# Side-chain replacements in a nanobody against a methyltransferase DNA-binding domain

The target was a bacterial methylated-DNA-[protein]-cysteine S-methyltransferase DNA binding domain-containing protein.

Target sequence: MELTVEKKLKIDEIVVSIKWGEITQFGDIAEMVWGKRYCGSVVGKYLFSQRGREDYPWWRVVNRDNHPVASIEALSRLENEGHKMRNGRIVKEK

Starting nanobody, numbered sequentially along the chain: EVQLVESGGGVVQPGGSLRLSCVASRIDFSKSSFAWYRQTPGNQRDWLATIFQSDLIFYADSVKGRFTVSRDNAKNTVYLQMNSLRPEDTALYYCRDRGWSYWGQGTLVTVSS

In silico complex, binder last:
């Protein structure tokens, strides 16, 4: 599945809507963009390429095991937003 | 742990309307995003709509214009208003907490003449 300009714009709209303290999964974004979850890796690669973008919370998107993309920056940002981390994955808070 | 309980399903004629409810507990509701899905026997769950904390809503093309999602943070409840129902809308309807992938048990909607 190739990433067209229209698909990038929709991914962007979704990602910028993820607020402080929220997370979303790559597969969830893929589902909203293509109707099916199987393009989650395409979303992940795109978001990785957007790491320098201002006001763009790429770090709030994680895989299905609640691991962020393997990035020390993502872990640090998530911890600053109040998430608890265990073994590189976000654990649910009460 | 997190509990999601769907209700409001039933039998309705084509062209009719139903409002489904999803009550969530043991979750910080106002900071959560939710999604609605449906499933027919032998098939994967189909995504229908997602509502974010920001009140931004995305719909699947198959239901856009007929289904409306809303939330009431005071009641910890997400709603799915279904209008202009068709026989192909017959399914078990689920809500889901998107941050933690928890599912409810579903509520059955049957659309038949």
């Amino acid at each position: 599945m190739e990433l067209t300009v229209e698909k990038k714009l929709k991914i962007d709209e979704i990602v910028v809507s993820i607020k402080w303290g929220e997370i979303t999964q790559f597969g969830d974004i893929a589902e909203m963009v293509w109707g099916k979850r199987y393009c989650g890796s395409v979303v992940g690669k795109y978001l990785f390429s957007q790491r320098g973008r201002e006001d763009y919370p790429w770090w709030r998107v994680v895989n299905r095991d609640n691991h962020p993309v393997a990035s020390i920056e993502a872990l640090s940002r998530l911890e600053n937003e109040g998430h608890k981390m265990r073994n590189g994955r976000i654990v649910k808070e009460k | 742990e997190v509990q999601l309980v769907e209700s409001g399903g039933g039998v309705v004629q084509p062209g009719g309307s139903l409002r489904l409810s999803c009550v969530a507990s043991r979750i910080d509701f106002s900071k959560s995003s939710f999604a609605w899905y449906r499933q027919t026997p032998g098939n994967q769950r189909d995504w229908l709509a997602t509502i974010f904390q920001s009140d931004l809503i995305f719909y699947a093309d198959s239901v856009k214009g007929r289904f409306t999602v809303s939330r009431d943070n005071a009641k910890n409840t997400v709603y799915l208003q279904m209008n202009s129902l068709r026989p192909e809308d017959t399914a078990l309807y689920y809500c889901r907490d998107r941050g933690w992938s928890y599912w409810g048990q579903g509520t059955l909607v049957t659309v038949s003449s």

All structures and binding effects were computed, and none has been tested experimentally.

Design 1. Predicted affinity with R26Q/T50L declined from the running best, the starting nanobody. The replacements removed a positive charge from CDR1 and put a larger, nonpolar side chain in CDR2. Neither binder could be placed reliably on the target, so contacts offered no explanation.

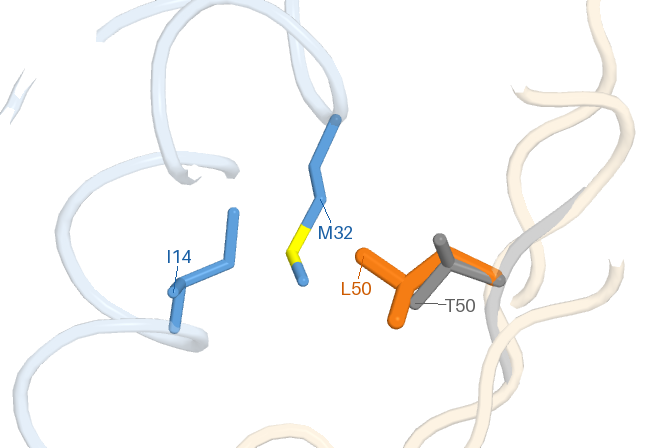
T50L near target Ile14 and Met32, with the old binder laid onto the new pose; in close-ups, old side chains are gray, new ones orange and target residues blue. Only one of the repeated predictions is pictured each time, with dashes for its possible hydrogen bonds; the discussion ignores those that don't recur across predictions.

Design 2. I'd call F52V/Q53I/S101I a predicted loser for binding. It introduced branched, nonpolar side chains into CDR2 and CDR3, but the binding geometry stayed uncertain.

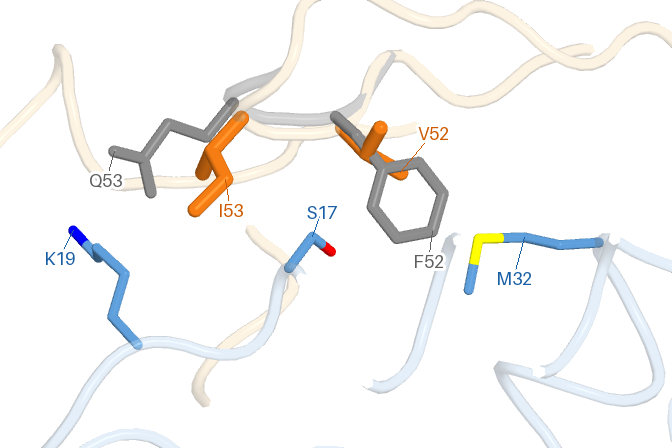
F52V/Q53I near target Ser17, Lys19 and Met32, with the old binder laid onto the new pose.

Design 3. Under T50L/Q53Y/W100I, computed affinity moved downward. CDR2 gained bulk and CDR3 lost a large aromatic ring, again without a trustworthy pose to interpret.

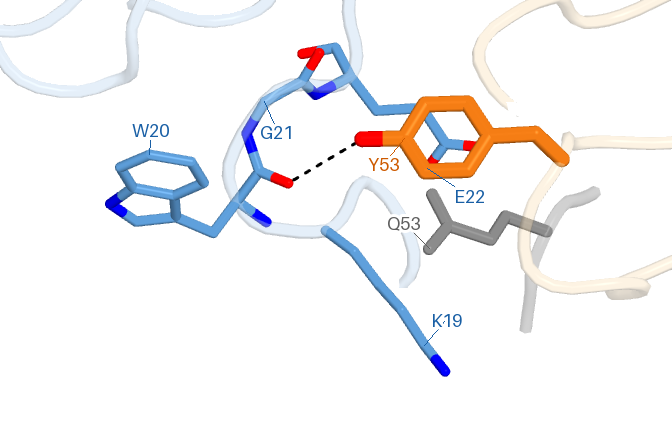
Q53Y beside target Lys19, Trp20, Gly21 and Glu22.

Design 4. For the binder carrying F52S/L56Y/R96H, modeled association was disfavored relative to the running best. CDR2 lost a ring at one position and gained one at another, while CDR3 gave up an arginine. Placement remained unresolved.

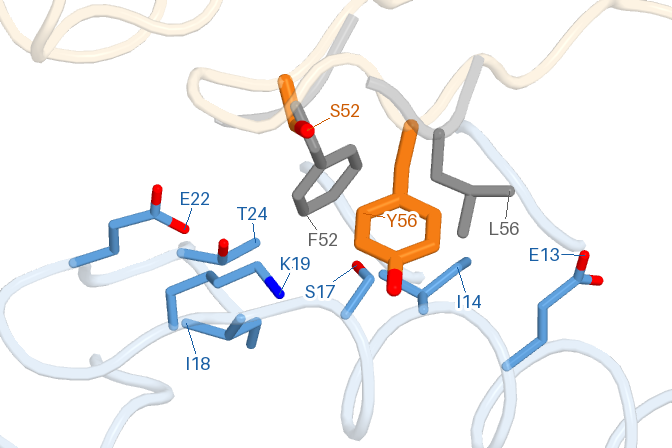
F52S/L56Y near target Glu13, Ile14, Ser17, Lys19 and Glu22.

Design 5. Predicted binding with F52V/F58L/R96Y worsened. Smaller aliphatic side chains replaced the CDR2 phenylalanines and CDR3 lost a positive charge, but no dependable interface emerged.

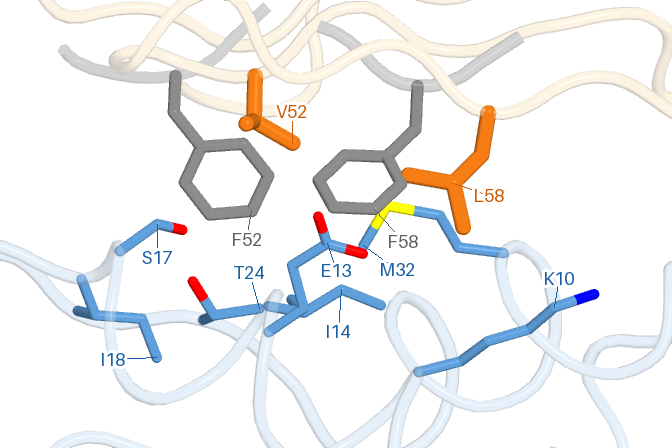
F52V/F58L near target Lys10, Glu13, Ile14, Ser17 and Met32.

Design 6. The affinity estimate for S33E/F52Y/S54D/G99E showed a decline. Every CDR gained an acidic side chain, yet the pose was too uncertain to blame charge. The starting nanobody remained the running best.

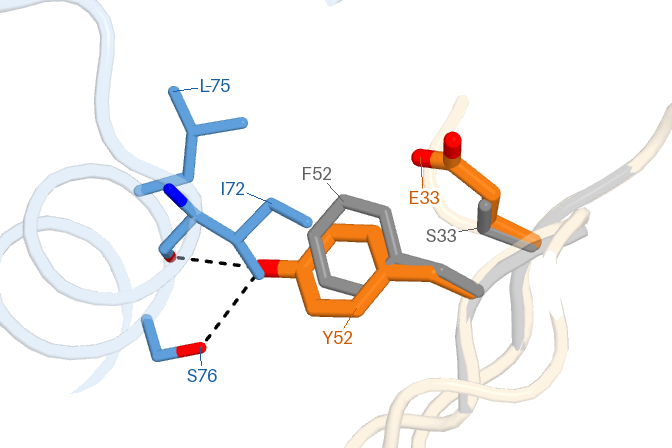
S33E/F52Y near target Ile72, Leu75 and Ser76, with the old binder laid onto the new pose.

Design 7. I'd call F58L/S101E a predicted winner, and it became the running best. A credible pose appeared, with CDR2 Leu58 resting against the target's helical Lys10, Ile14 and Met32. CDR3 Glu101 made no consistent contact. Leucine plausibly fitted this largely nonpolar patch better than a rigid ring, although it was not tested alone and had not rescued design 5.

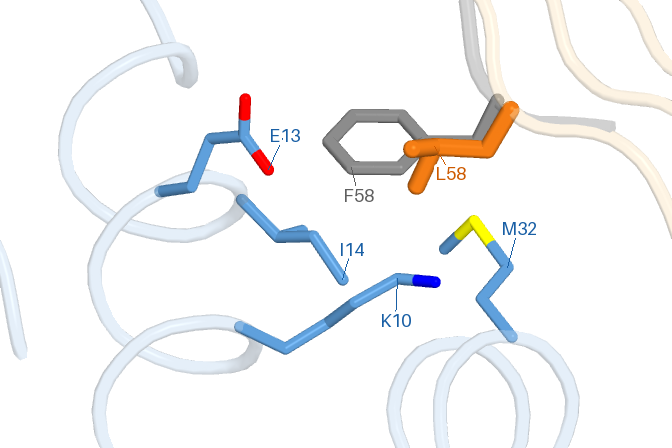
F58L beside target Lys10, Glu13, Ile14 and Met32.

Design 8. Under S54I/L58F, modeled affinity moved sharply downward. Binder Ser54 had grazed target Ser17 and Lys19, and Leu58 had covered the Ile14/Met32 patch. With both enlarged, the pose became unreliable. Crowding at either CDR2 position was a possible cause.

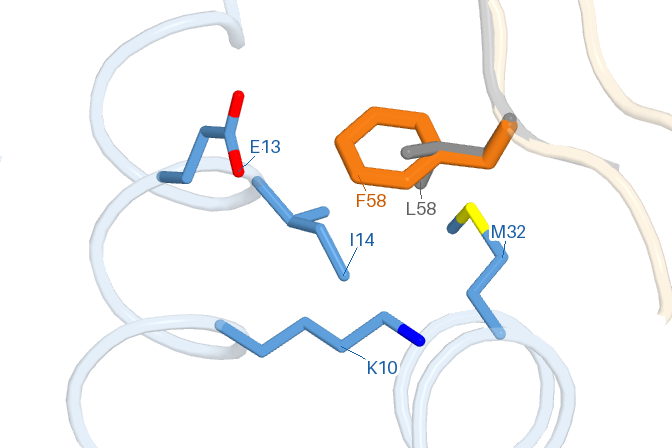
L58F beside target Lys10, Glu13, Ile14 and Met32.

Design 9. For the binder carrying K31R/Q53S/G99S, predicted association was favored, making it the running best. In CDR1, Lys31 had only brushed target Glu22, whereas Arg31 hydrogen-bonded to the backbone of target Trp20. In CDR2, Gln53 had leaned on target Lys19; Ser53 bonded to that lysine through its own backbone and also to Glu22. CDR3 Ser99 added a light contact with target Ile23. The gain probably came from better polar pairing with this target loop.

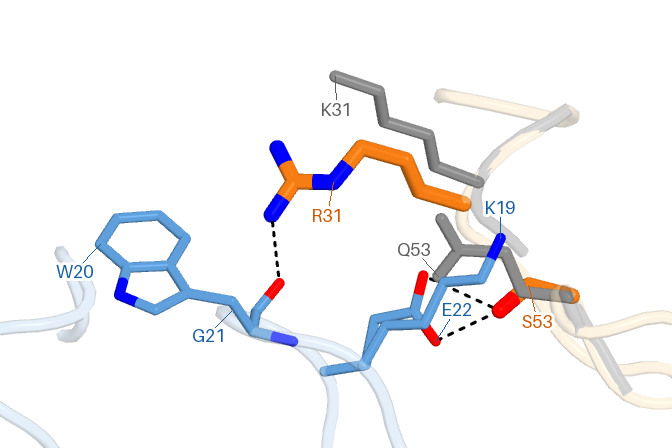
K31R/Q53S beside target Lys19, Trp20, Gly21 and Glu22.

Design 10. Computed binding with F52Y/S53R/E101D worsened. Binder Tyr52 kept phenylalanine's contacts with target Ile14 and Met32 and added a hydrogen bond to Thr24. Arg53 lay against target Lys19 and Glu22, bonding to the Trp20 backbone and, through its own backbone, to Glu22. However, serine's bond to Lys19 disappeared, as did binder Arg31's bond to Trp20, suggesting that the arginines competed. Asp101 lost a faint contact with target Gln25.

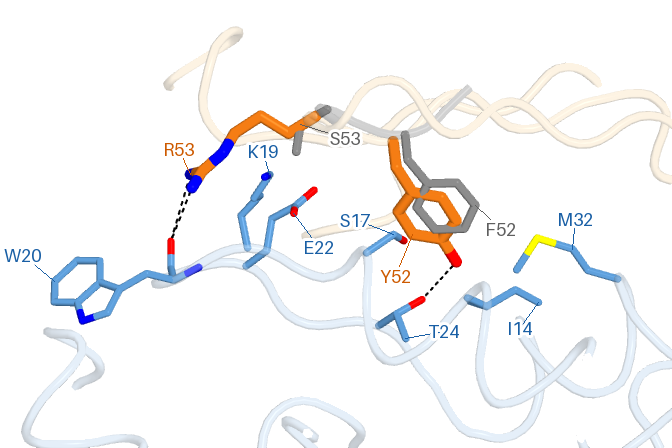
F52Y/S53R near target Ile14, Lys19, Trp20, Glu22, Thr24 and Met32.

Design 11. The affinity estimate for F52L/S54M/L56G/R96E showed a steep decline, and the pose lost its definition. In CDR2, Phe52 had covered target Ile14 and Met32, Ser54 had met Ser17, and Leu56 had lain along Glu13, Ile14 and Ser17. CDR3 Arg96 had formed a salt bridge with target Asp28, which glutamate would be expected to repel. Lost packing and reversed charge could both have contributed.

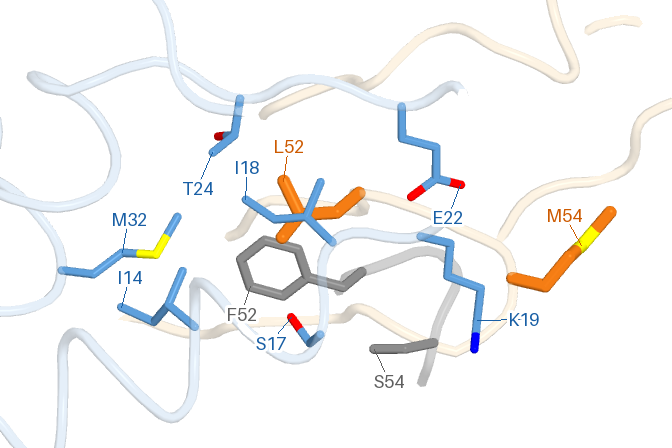
F52L/S54M near target Ile14, Ser17, Lys19, Glu22 and Met32.

Design 12. I'd call S32K/S53Q/L58G a predicted loser by a wide margin. Binder position 32 stayed clear of the target. Gln53 lay against target Glu22 without serine's hydrogen bonds, and Gly58 left Ile14 and scarcely reached Met32. Binder Trp47 gained contact with target Gly35, but Arg31 lost its bond to Trp20, Thr50 left Met32 and Leu56 left Ser17. Both the polar and nonpolar sides of the interface appeared to loosen.

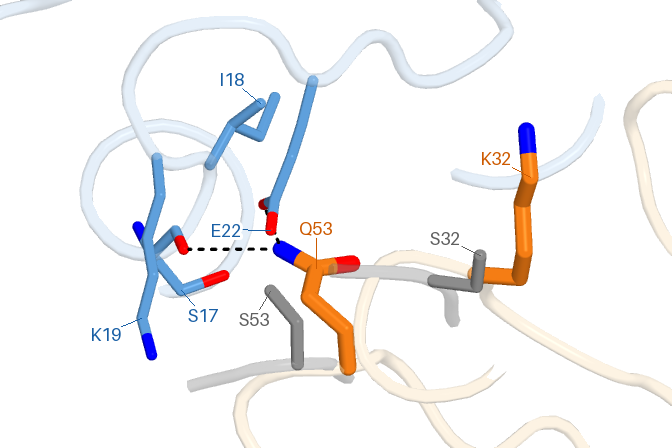
S32K/S53Q near target Ser17, Ile18, Lys19 and Glu22.

Design 13. Under S32G/L56I/R96L, computed affinity moved far downward, leaving no reliable pose. Binder Ser32 had made no lasting contact. Isoleucine branches closer to the backbone than leucine and may have fitted poorly against target Glu13, Ile14 and Ser17. Leu96 could not keep the salt bridge to target Asp28, which may have mattered more than relieving Arg96's proximity to the like-charged target Arg37.

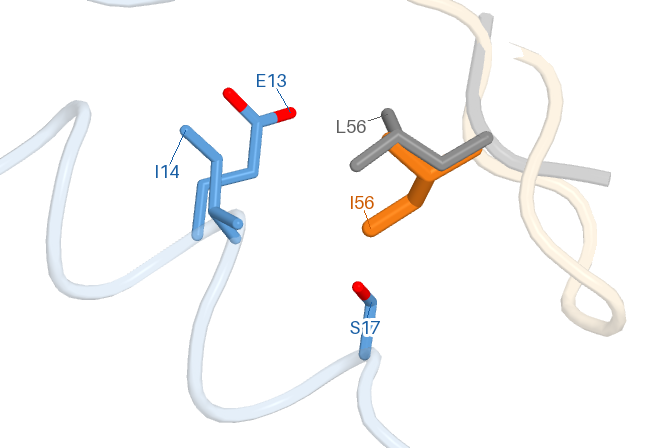
L56I beside target Glu13, Ile14 and Ser17.

Design 14. For the binder carrying R98L/W100F/E101S, modeled association was favored, and these CDR3 replacements joined the running best. Arg98 had formed salt bridges with target Asp28 and Glu31 and bonded to the Asp28 backbone, but had sat close to target Arg37. Leu98 merely skimmed Gln25 and Asp28. Where Trp100 had rested on target Lys92, Phe100 also reached Asn66, Ile90 and Val91, and binder Ser99 gained a backbone hydrogen bond to Asn66. Position 101, serine again, still grazed Gln25. Better seating of the smaller ring and reduced repulsion may have outweighed the lost salt bridges.

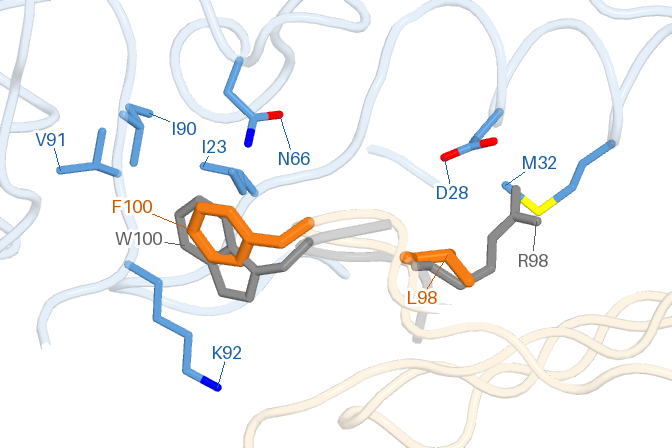
R98L/W100F near target Asp28, Asn66, Ile90, Val91 and Lys92.

Design 15. Predicted binding with S32Y/S54A/D55G/L58V improved, and it became the running best. CDR1 Tyr32 lightly touched target Glu22 and Lys92, where serine had made no steady contact. Ala54 sat more firmly against target Ser17 and Lys19 than serine had, position 55 stayed off the target, and Val58 kept Met32 while releasing Ile14. Binder Ser33 gained a hydrogen bond to Glu22 and Phe52 settled against Ser17, although Arg31 lost its bond to Trp20. The trimmed CDR2 may have nestled closer, but no replacement could be credited individually.

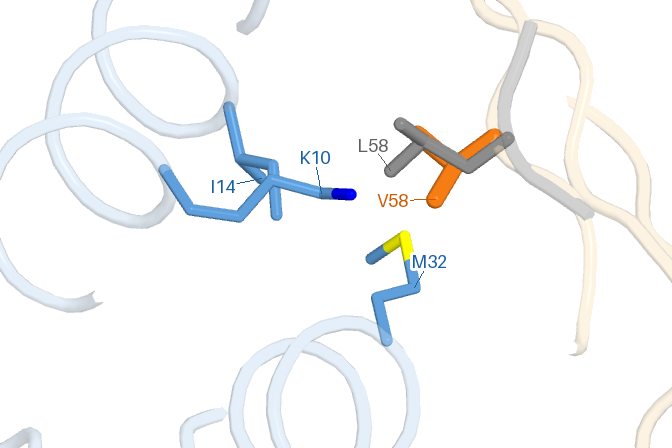
L58V beside target Lys10, Ile14 and Met32.

Design 16. The affinity estimate for R31K/F52L/S53Y showed a large decline. Binder Lys31 lost arginine's light contacts with target Trp20, Gly21 and Glu22. Leu52 kept Met32 but released Ile14 and Ser17, and Tyr53 lay against Glu22 without serine's hydrogen bond. The pose shifted, parting binder Val2 from Lys92 and Ala54 from Ser17, and breaking Ser99's bond to the Ile23 backbone. New contacts from binder Tyr32, Trp47 and Leu98 to target Glu93, Gly35 and Asp28, respectively, apparently did not compensate.

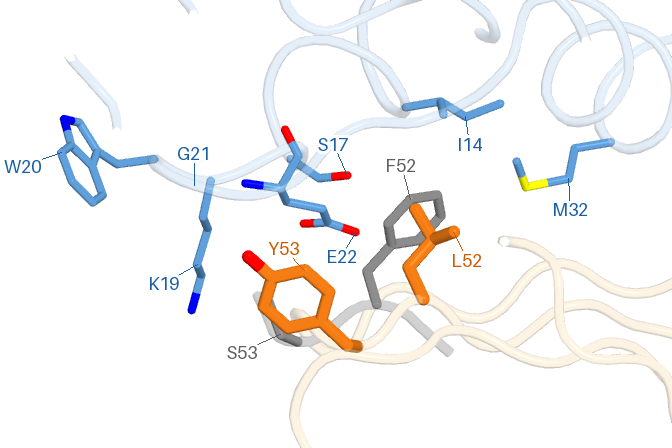
F52L/S53Y near target Ile14, Ser17, Lys19, Glu22 and Met32.

Design 17. I'd call T50F/F52H a heavy loser for predicted binding, with no convincing pose left. Binder Thr50 and Phe52 had both rested on target Met32, with Phe52 also covering Ile14 and Ser17. A bulky ring at 50 may have crowded this patch, while polar histidine may have suited it less well than phenylalanine.

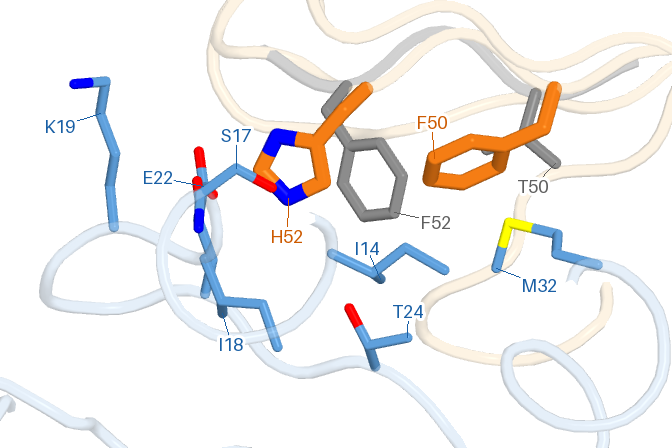
T50F/F52H near target Ile14, Ser17, Glu22, Thr24 and Met32.

Design 18. Under R31V/S99P, modeled affinity moved downward. Of arginine's light contacts, binder Val31 kept only target Glu22. Proline, lacking a hydroxyl and a backbone NH, gave up Ser99's hydrogen bonds to target Ile23 and Asn66, instead lying against those residues and Gln25, with a backbone bond to the latter. Binder Tyr32 and Asp97 engaged Lys92, the aspartate through a salt bridge, and Phe100 traded Ile90 for Asn66. Binder Ser33 lost its bond to Glu22 and Phe52 left Ser17. These losses seemed to outweigh the gains.

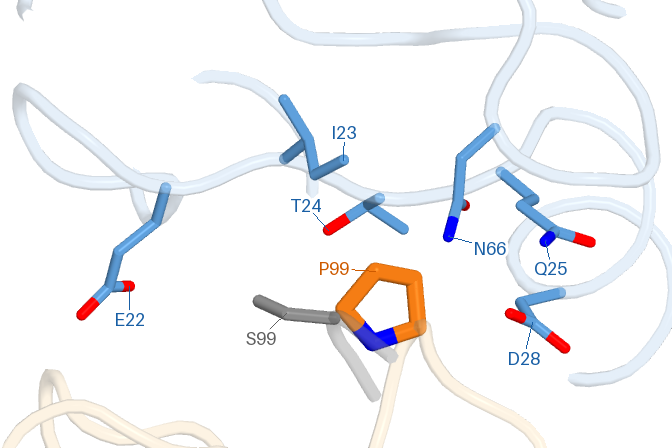
S99P near target Glu22, Ile23, Thr24, Gln25, Asp28 and Asn66.

Design 15 was the overall best, with a confidently modeled interface and far better predicted binding than the start. Its net replacements were K31R/S32Y/Q53S/S54A/D55G/F58V/R98L/G99S/W100F.

Final sequence: EVQLVESGGGVVQPGGSLRLSCVASRIDFSRYSFAWYRQTPGNQRDWLATIFSAGLIVYADSVKGRFTVSRDNAKNTVYLQMNSLRPEDTALYYCRDLSFSYWGQGTLVTVSS

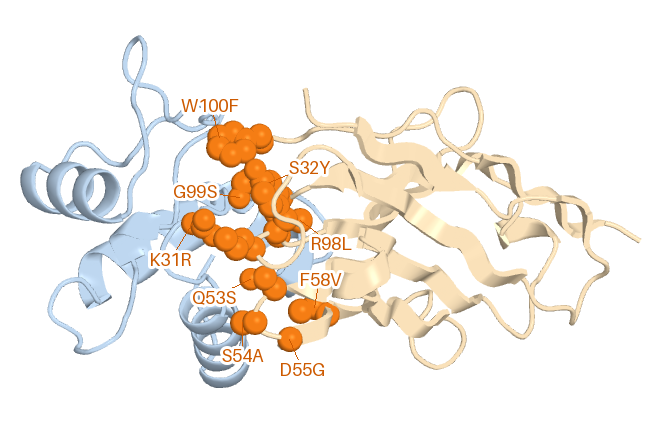
The final complex, with the target pale blue, the binder pale orange and side chains that differ from the start as orange spheres.

The predictions favored close-fitting cover of the target's helical Ile14/Met32 patch and neighboring Glu13 and Ser17. The binder supplied this with aromatic Phe52, compact Thr50, Leu56 and a modest aliphatic residue at 58, while framework Trp47 and Tyr37 engaged target Glu31. Along the target loop from Lys19 to Ile23, small side chains were preferred: Ser33 and Ser53 bonding to Glu22, Ser99 bonding to the Ile23 backbone and to Asn66, and Ala54 tucked against Lys19. In CDR3, the models favored positive Arg96 opposite target Asp28 and the Phe100 ring against target Ile90, Val91 and Lys92, with binder Val2 and Tyr102 also flanking Lys92.

The predictions argued against replacing binder Phe52, Leu56 or Arg96, adding bulk at 50, 53 or 54, using phenylalanine or glycine at 58, and putting proline at 99. Salt bridges from position 98, near target Arg37, appeared dispensable. Because replacements always came in groups, each single-position preference remained an inference.